Q: A cysteine sits on a strand at this site, beside a helix. The target is a BLUF domain-containing protein from the Terrabacteria group, and the binder is a 67-residue minibinder.

Target: MMNLYRLIYSSYAKPDLGYHDLKDIMEKSERNNQSDGITGLLCYGDSIFLQILEGDSCGALRYRKIVSKTYHRIALDTRHHTPELIECIPIESRLFGIWSMKAVNFSNLNSQEVRNLILKYSTSTTLQPHTMTSQQCLNLMQALVTVYDKAASF

Starting binder: MEEKYTEKELEKYGDIVGRDIVRLIKNGKPDQAENLLMFFVKSEDPQDKLILKFLKKAYRRYKRENQ

Modelled complex:
Amino acid sequence: MMNLYRLIYSSYAKPDLGYHDLKDIMEKSERNNQSDGITGLLCYGDSIFLQILEGDSCGALRYRKIVSKTYHRIALDTRHHTPELIECIPIESRLFGIWSMKAVNFSNLNSQEVRNLILKYSTSTTLQPHTMTSQQCLNLMQALVTVYDKAASF
Amino acid sequence: MEEKYTEKELEKYGDIVGRDIVRLIKNGKPDQAENLLMFFVKSEDPQDKLILKFLKKAYRRYKRENQ
């Protein structure tokens, strides 16, 4: 039987996180996730990483790799802290199976549309994952992908 | 795929996992906490066995702090 799980977690970015740091995290995460059979989304904005990961092996090795790679790469530059796991559940099929890691940087999209989406799925116009249910995080991240893809068409 | 971590790194990961387990239980999600714990319990990787030792220690500490 396939042992497929979804993890949702958040962490705080440190103030000096730049575009090149994000690009490096995303590129290395995509390569590593592809080799490990992990798919998902990474959203960044409001100084927060909010990440969804799906994999067919939810063993400690994969959880450790996710936490280690994010933390290790950011921690050398001191740009990531306080990771928090929001969800760890079994799933029947992947929601984001076409992406090793889809990355959405909505800090560059600080529009009324983004603020309305965050408020729609939470209680604030700023991202506060610790106040949100897992389903709210999923709905918000899916909506942010749509806004990001629309803006990227420029 | 094989990655080697120092014992200090494994202790830090165990601390993070132990904190996540306490938080999941506090938030009414004990089944998800069990899912997370079982990743390490079921693993045959020696590094994960060390993480399991450290996460149990961290769990007891964070549980006391959140009473």

How is each step judged?

A: Against the incumbent, the best design so far. All structures and effects on binding here are computed predictions, with no laboratory measurement behind them.

Q: Binder Y13, in helix 1, hydrogen-bonds to target S68, and L36, in helix 2, rests on target L85. What about Y13->S with L36->S?

A: The pair is expected to hurt badly, and no reliable pose emerges. Two small polar serines probably remove too much packing surface, though neither can be singled out.

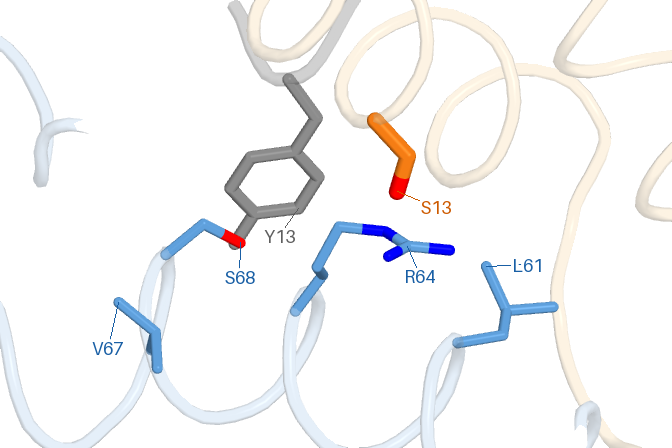
Y13->S near target V67 and S68, with the old side chain gray, the new one orange and target residues blue. Each close-up shows one of several predicted models, with close polar atoms joined by dashes; some don't hold up in repeat predictions, and the text doesn't count them.

Q: Binder L24, in helix 1, grazes target L85 and I86. What does L24->Y do?

A: It is expected to hurt greatly. The binder has no dependable placement, so contacts cannot explain why.

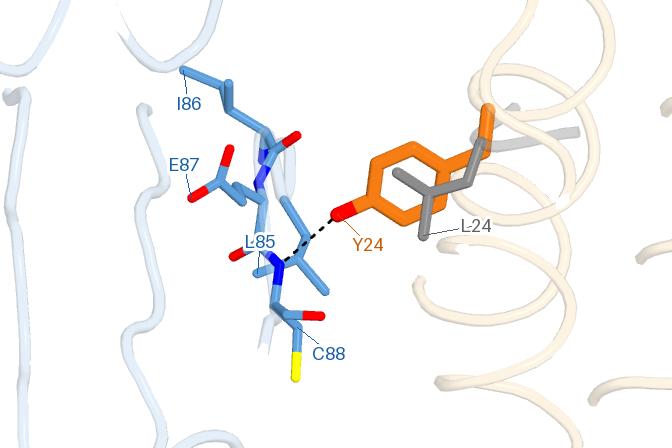
L24->Y beside target L85 through C88.

Q: In helix 1, binder D20 touches target L85 and hydrogen-bonds to its backbone, while R23 salt-bridges to target E84. And D20->E with R23->K?

A: Both charges survive, yet this is expected to hurt severely, leaving the pose uncertain. Side-chain reach and geometry may matter at one or both positions.

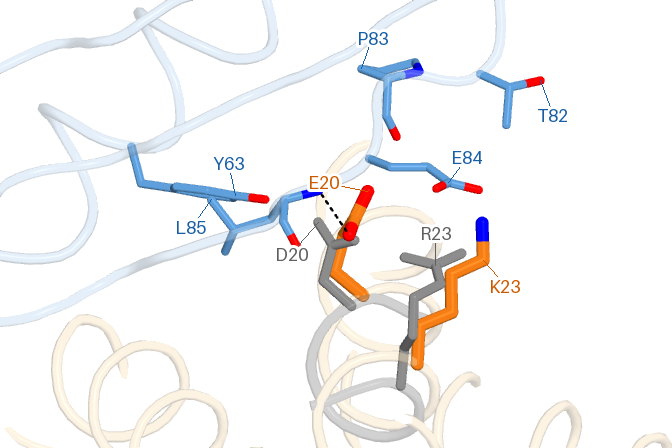
D20->E and R23->K near target P83, E84 and L85.

Q: The binder's Y5, in a loop, has no stable contact, and its I16 lies against target P83. What of Y5->F with I16->V?

A: No real difference is expected, so the incumbent stays. F5 meets target H72 and V16 meets target A75, perhaps an even trade in packing.

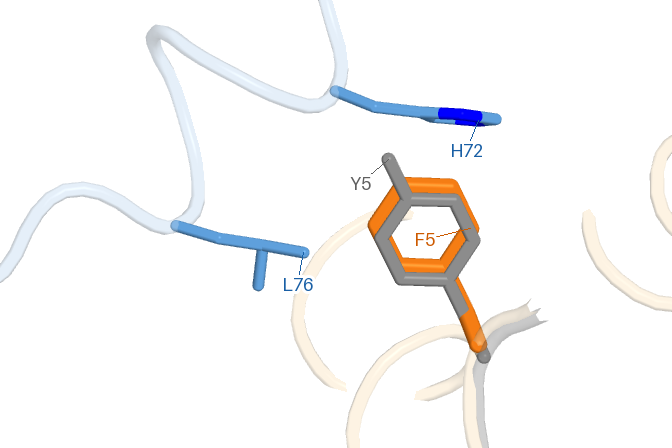
Binder Y5->F near target H72 and L76, with the old binder overlaid on the new pose.

Q: Binder N35, in helix 2, touches target Y5 and hydrogen-bonds to the target's C88 backbone. How does N35->V fare?

A: It is predicted to be neutral and is not kept. Valine lies against both target residues, and this packing, with small adjustments elsewhere, may offset the lost bond.

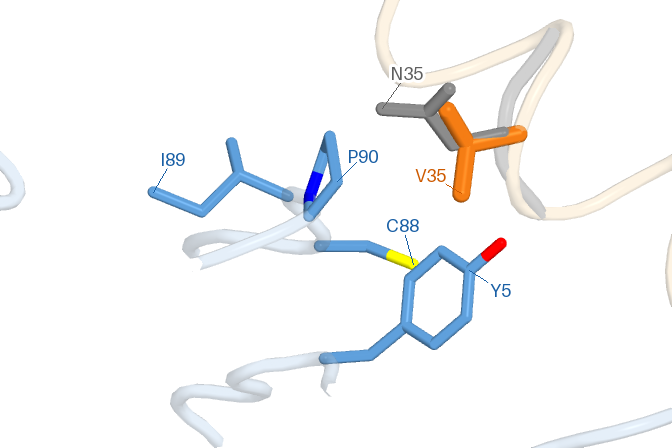
N35->V beside target Y5 and C88.

Q: Binder M1 has no lasting contact, while D20 and L36 both meet target L85. What about M1->H, D20->M and L36->M?

A: Together they are expected to hurt, and the pose is unresolved. Methionine cannot reproduce the aspartate's backbone hydrogen bond, which is one possible cause.

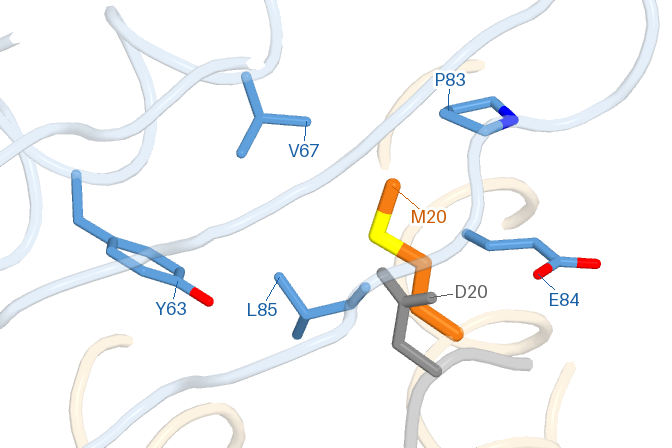
D20->M near target P83, E84 and L85.

Q: Binder Q32, in helix 2, lies along target E87, C88 and I89, hydrogen-bonding to the C88 backbone. Suppose Q32->F?

A: That is expected to hurt a great deal, with no trustworthy pose. The strand probably needs a polar partner here, which a phenyl ring cannot be.

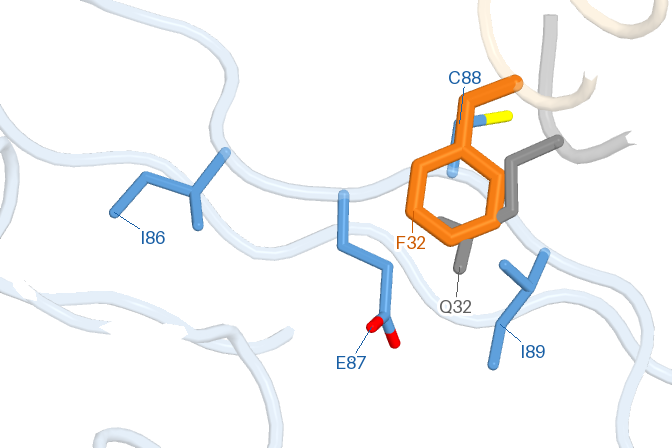
Q32->F beside target I86 through I89.

Q: Binder F39, also in helix 2, leans on target Y5 and C88. What happens with F39->H?

A: This change is expected to help, and it enters the incumbent. H39 settles against R64 and V67 of the target. Binder F40 also reaches V67, and Y13 hydrogen-bonds to that residue's backbone. A smaller, polar ring may seat the binder better against the target helix.

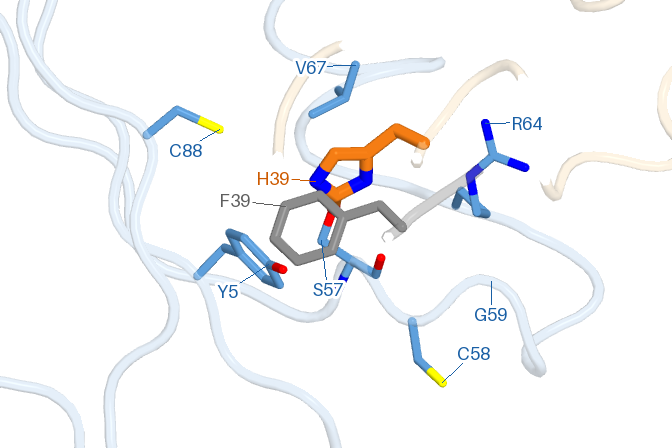
F39->H among target Y5, R64, V67 and C88.

Q: Binder loop residues E44 and D45 have no consistent partners. What about E44->D with D45->Y?

A: They are expected to help, and both carry forward. D44 salt-bridges to target R62 and Y45 covers target Y63 and S68, although binder N35 loses its backbone bond. Engaging an idle loop is the likely benefit, but the two contributions cannot be separated.

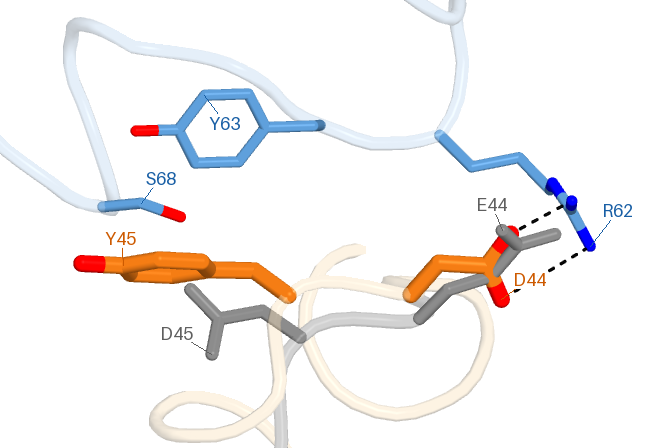
E44->D and D45->Y near target R62, Y63 and S68.

Q: Binder L24 skims target L85 and I86, and D48, in helix 3, hydrogen-bonds to target S68. And L24->V with D48->I?

A: These are expected to hurt sharply. V24 only brushes target L85, I48 finds no regular partner, and the binder shifts, bringing helix 1 against target Y71. Either the lost hydrogen bond or the shorter side chain at 24 could be responsible.

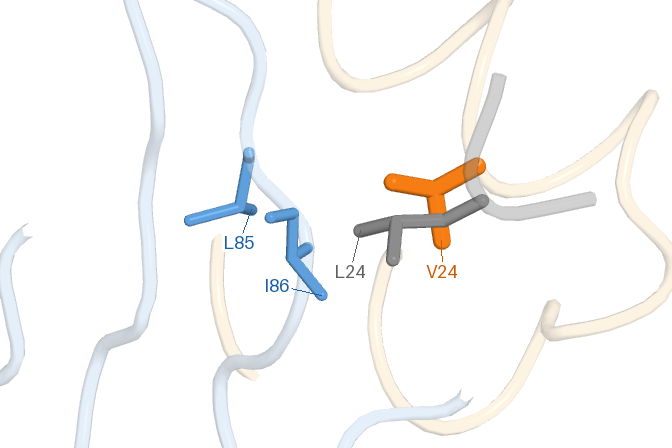
L24->V beside target L85 and I86.

Q: Binder D44 pairs with target R62. What does D44->W do?

A: It is expected to hurt badly. The salt bridge disappears, tryptophan hardly reaches target H72, and the binder moves, losing contacts with target L76. The charge pair plausibly helps locate the loop.

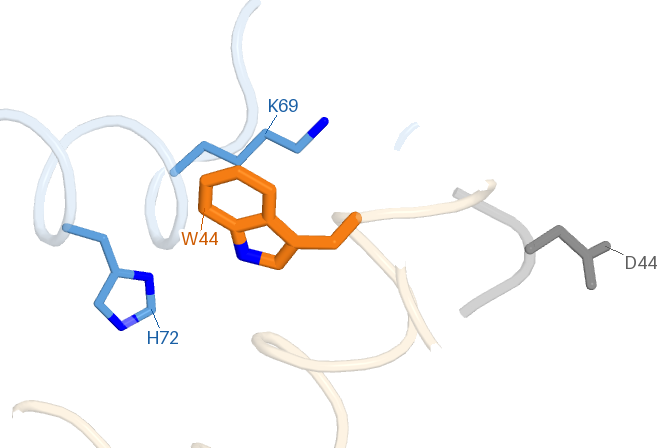
D44->W near target K69 and H72, with the old binder overlaid on the new pose.

Q: Binder Q32 spans target E87 to I89, and D44 holds target R62. How about Q32->N with D44->Y?

A: The combination is expected to hurt greatly. In a shifted pose, N32 keeps the bond to target C88 but loses the packing, while Y44 touches target K69 and hydrogen-bonds to target H72. The new contacts apparently do not replace the old.

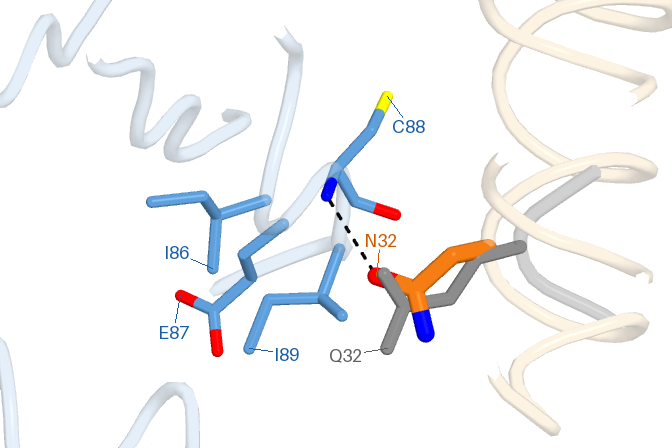
Q32->N beside target I86 through I89.

Q: Binder H39 now sits against target Y63, R64 and V67 and hydrogen-bonds to S68. What of H39->Y?

A: Tyrosine is expected to hurt severely, and no convincing pose remains. Its longer side chain probably cannot fit where histidine bonds.

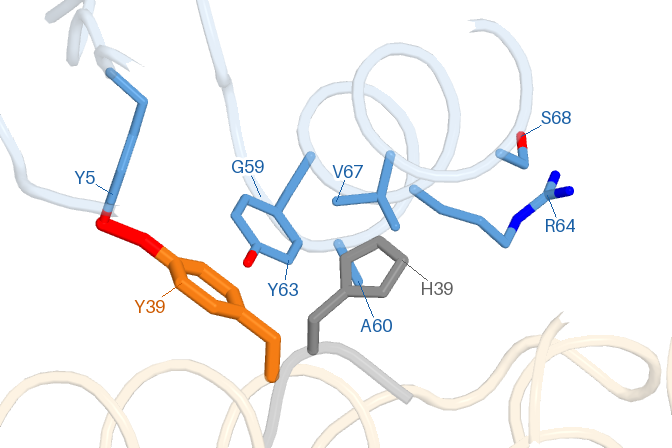
H39->Y among target Y63, R64, V67 and S68.

Q: With binder Q32 on the target's C88 strand and H39 bonded to target S68, what about Q32->D and H39->M?

A: They are expected to hurt a lot. The pose moves, D32 retains only target C88, and M39 touches target Y5, S57 and S68 without a hydrogen bond. Less reach at 32 and lost polarity at 39 may both contribute.

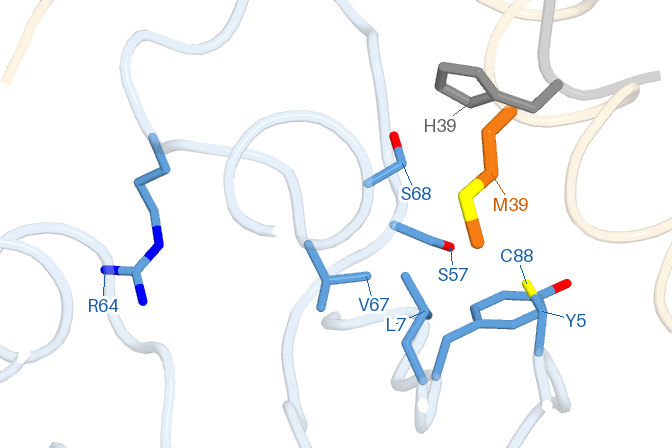
H39->M near target Y5, S57 and S68.

Q: Binder L24 grazes target L85 and I86, K26 has no steady partner, and Y45 covers target Y63 and S68. What follows from L24->F, K26->L and Y45->R?

A: The three are expected to help and join the incumbent. F24 lies along target L85 through C88. R45 keeps the tyrosine's contacts and adds a hydrogen bond to the target's S68 backbone, while L26 stays unengaged. Binder N35 regains its backbone bond, and Y13 gains one to target H72. Fuller strand coverage and the added bonds are plausible causes, though no change is isolated.

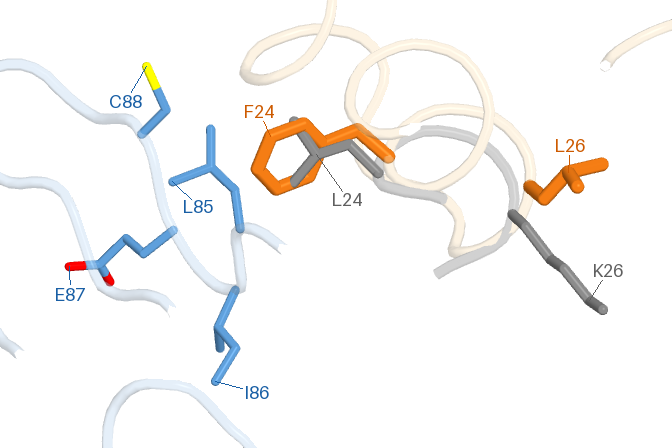
L24->F and K26->L, with target L85 through C88.

Q: Binder R23 touches target E84 and forms a salt bridge with it. And R23->L?

A: Binding is expected to stay about level, so R23 remains. Leucine still touches target E84, and binder R19 takes over the salt bridge, which may compensate.

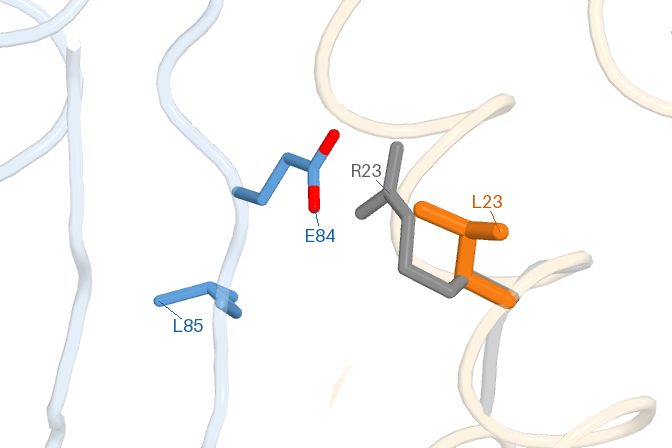
R23->L beside target E84 and L85.

Q: Binder D20 rests on target L85 and hydrogen-bonds to both its backbone and target Y71. What about D20->Y?

A: That is expected to hurt heavily, leaving no reliable placement. A bulky ring probably cannot match the short carboxylate's bonding geometry.

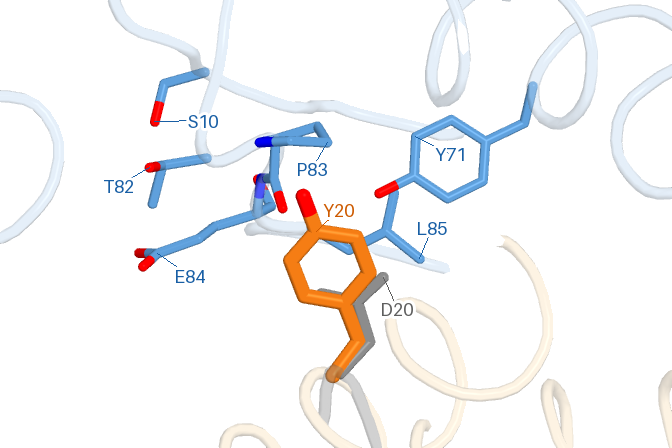
D20->Y near target Y71 and L85, with the variant overlaid on the earlier pose.

Q: In helix 1, binder K12 touches target L76, and F24 covers target L85 through C88. How do K12->I and F24->L fare?

A: They are expected to hurt badly. I12 merely brushes target A75, L24 skims target L85 and I86, and binder Y13 and N35 each lose a backbone bond. This suggests F24 matters, although K12->I may share the blame.

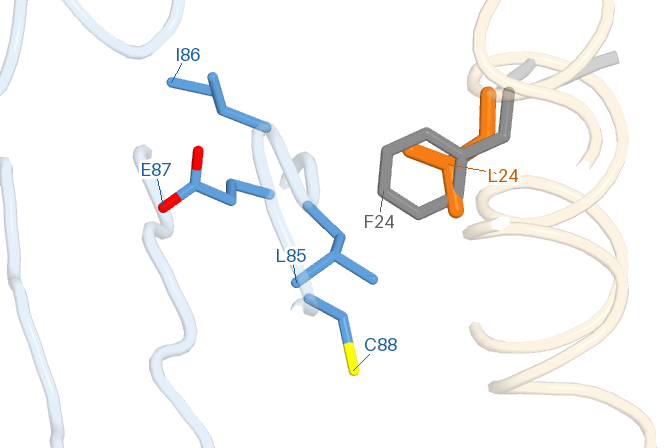
F24->L beside target L85 through C88.

Q: Which design is best overall?

A: The one carrying L24->F, K26->L, F39->H, E44->D and D45->R relative to the start. It is predicted to bind far better, with a confidently modelled interface.

Final binder: MEEKYTEKELEKYGDIVGRDIVRFILNGKPDQAENLLMHFVKSDRPQDKLILKFLKKAYRRYKRENQ

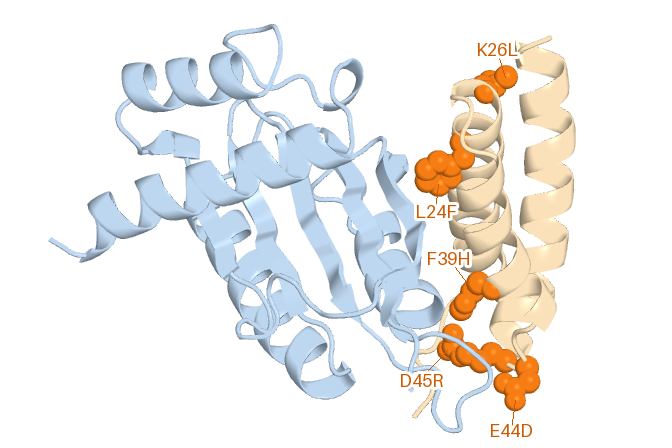
The final complex, with the target pale blue, the binder pale orange and side chains that differ from the start as orange spheres.

Q: What does this target want from a binder?

A: Along the target's L85 to I89 strand, the predictions favor backbone hydrogen bonds supported by packing: a short aspartate at binder position 20, glutamine at 32 and probably phenylalanine at 24. Tyrosine at 24 fares poorly, perhaps because of its hydroxyl, though in an earlier background.

Around the target's R62 loop and the following helix, they favor binder histidine at 39 and aspartate at 44. Binder Y13, R45 and D48 add hydrogen bonds there, but their individual worth is less certain.

Binder positions 23 and 35 tolerate leucine and valine respectively, without predicted gain. The predictions disfavor tyrosine at 20 or 39, phenylalanine at 32, large aromatics at 44, and trimming both Y13 and L36 to serine.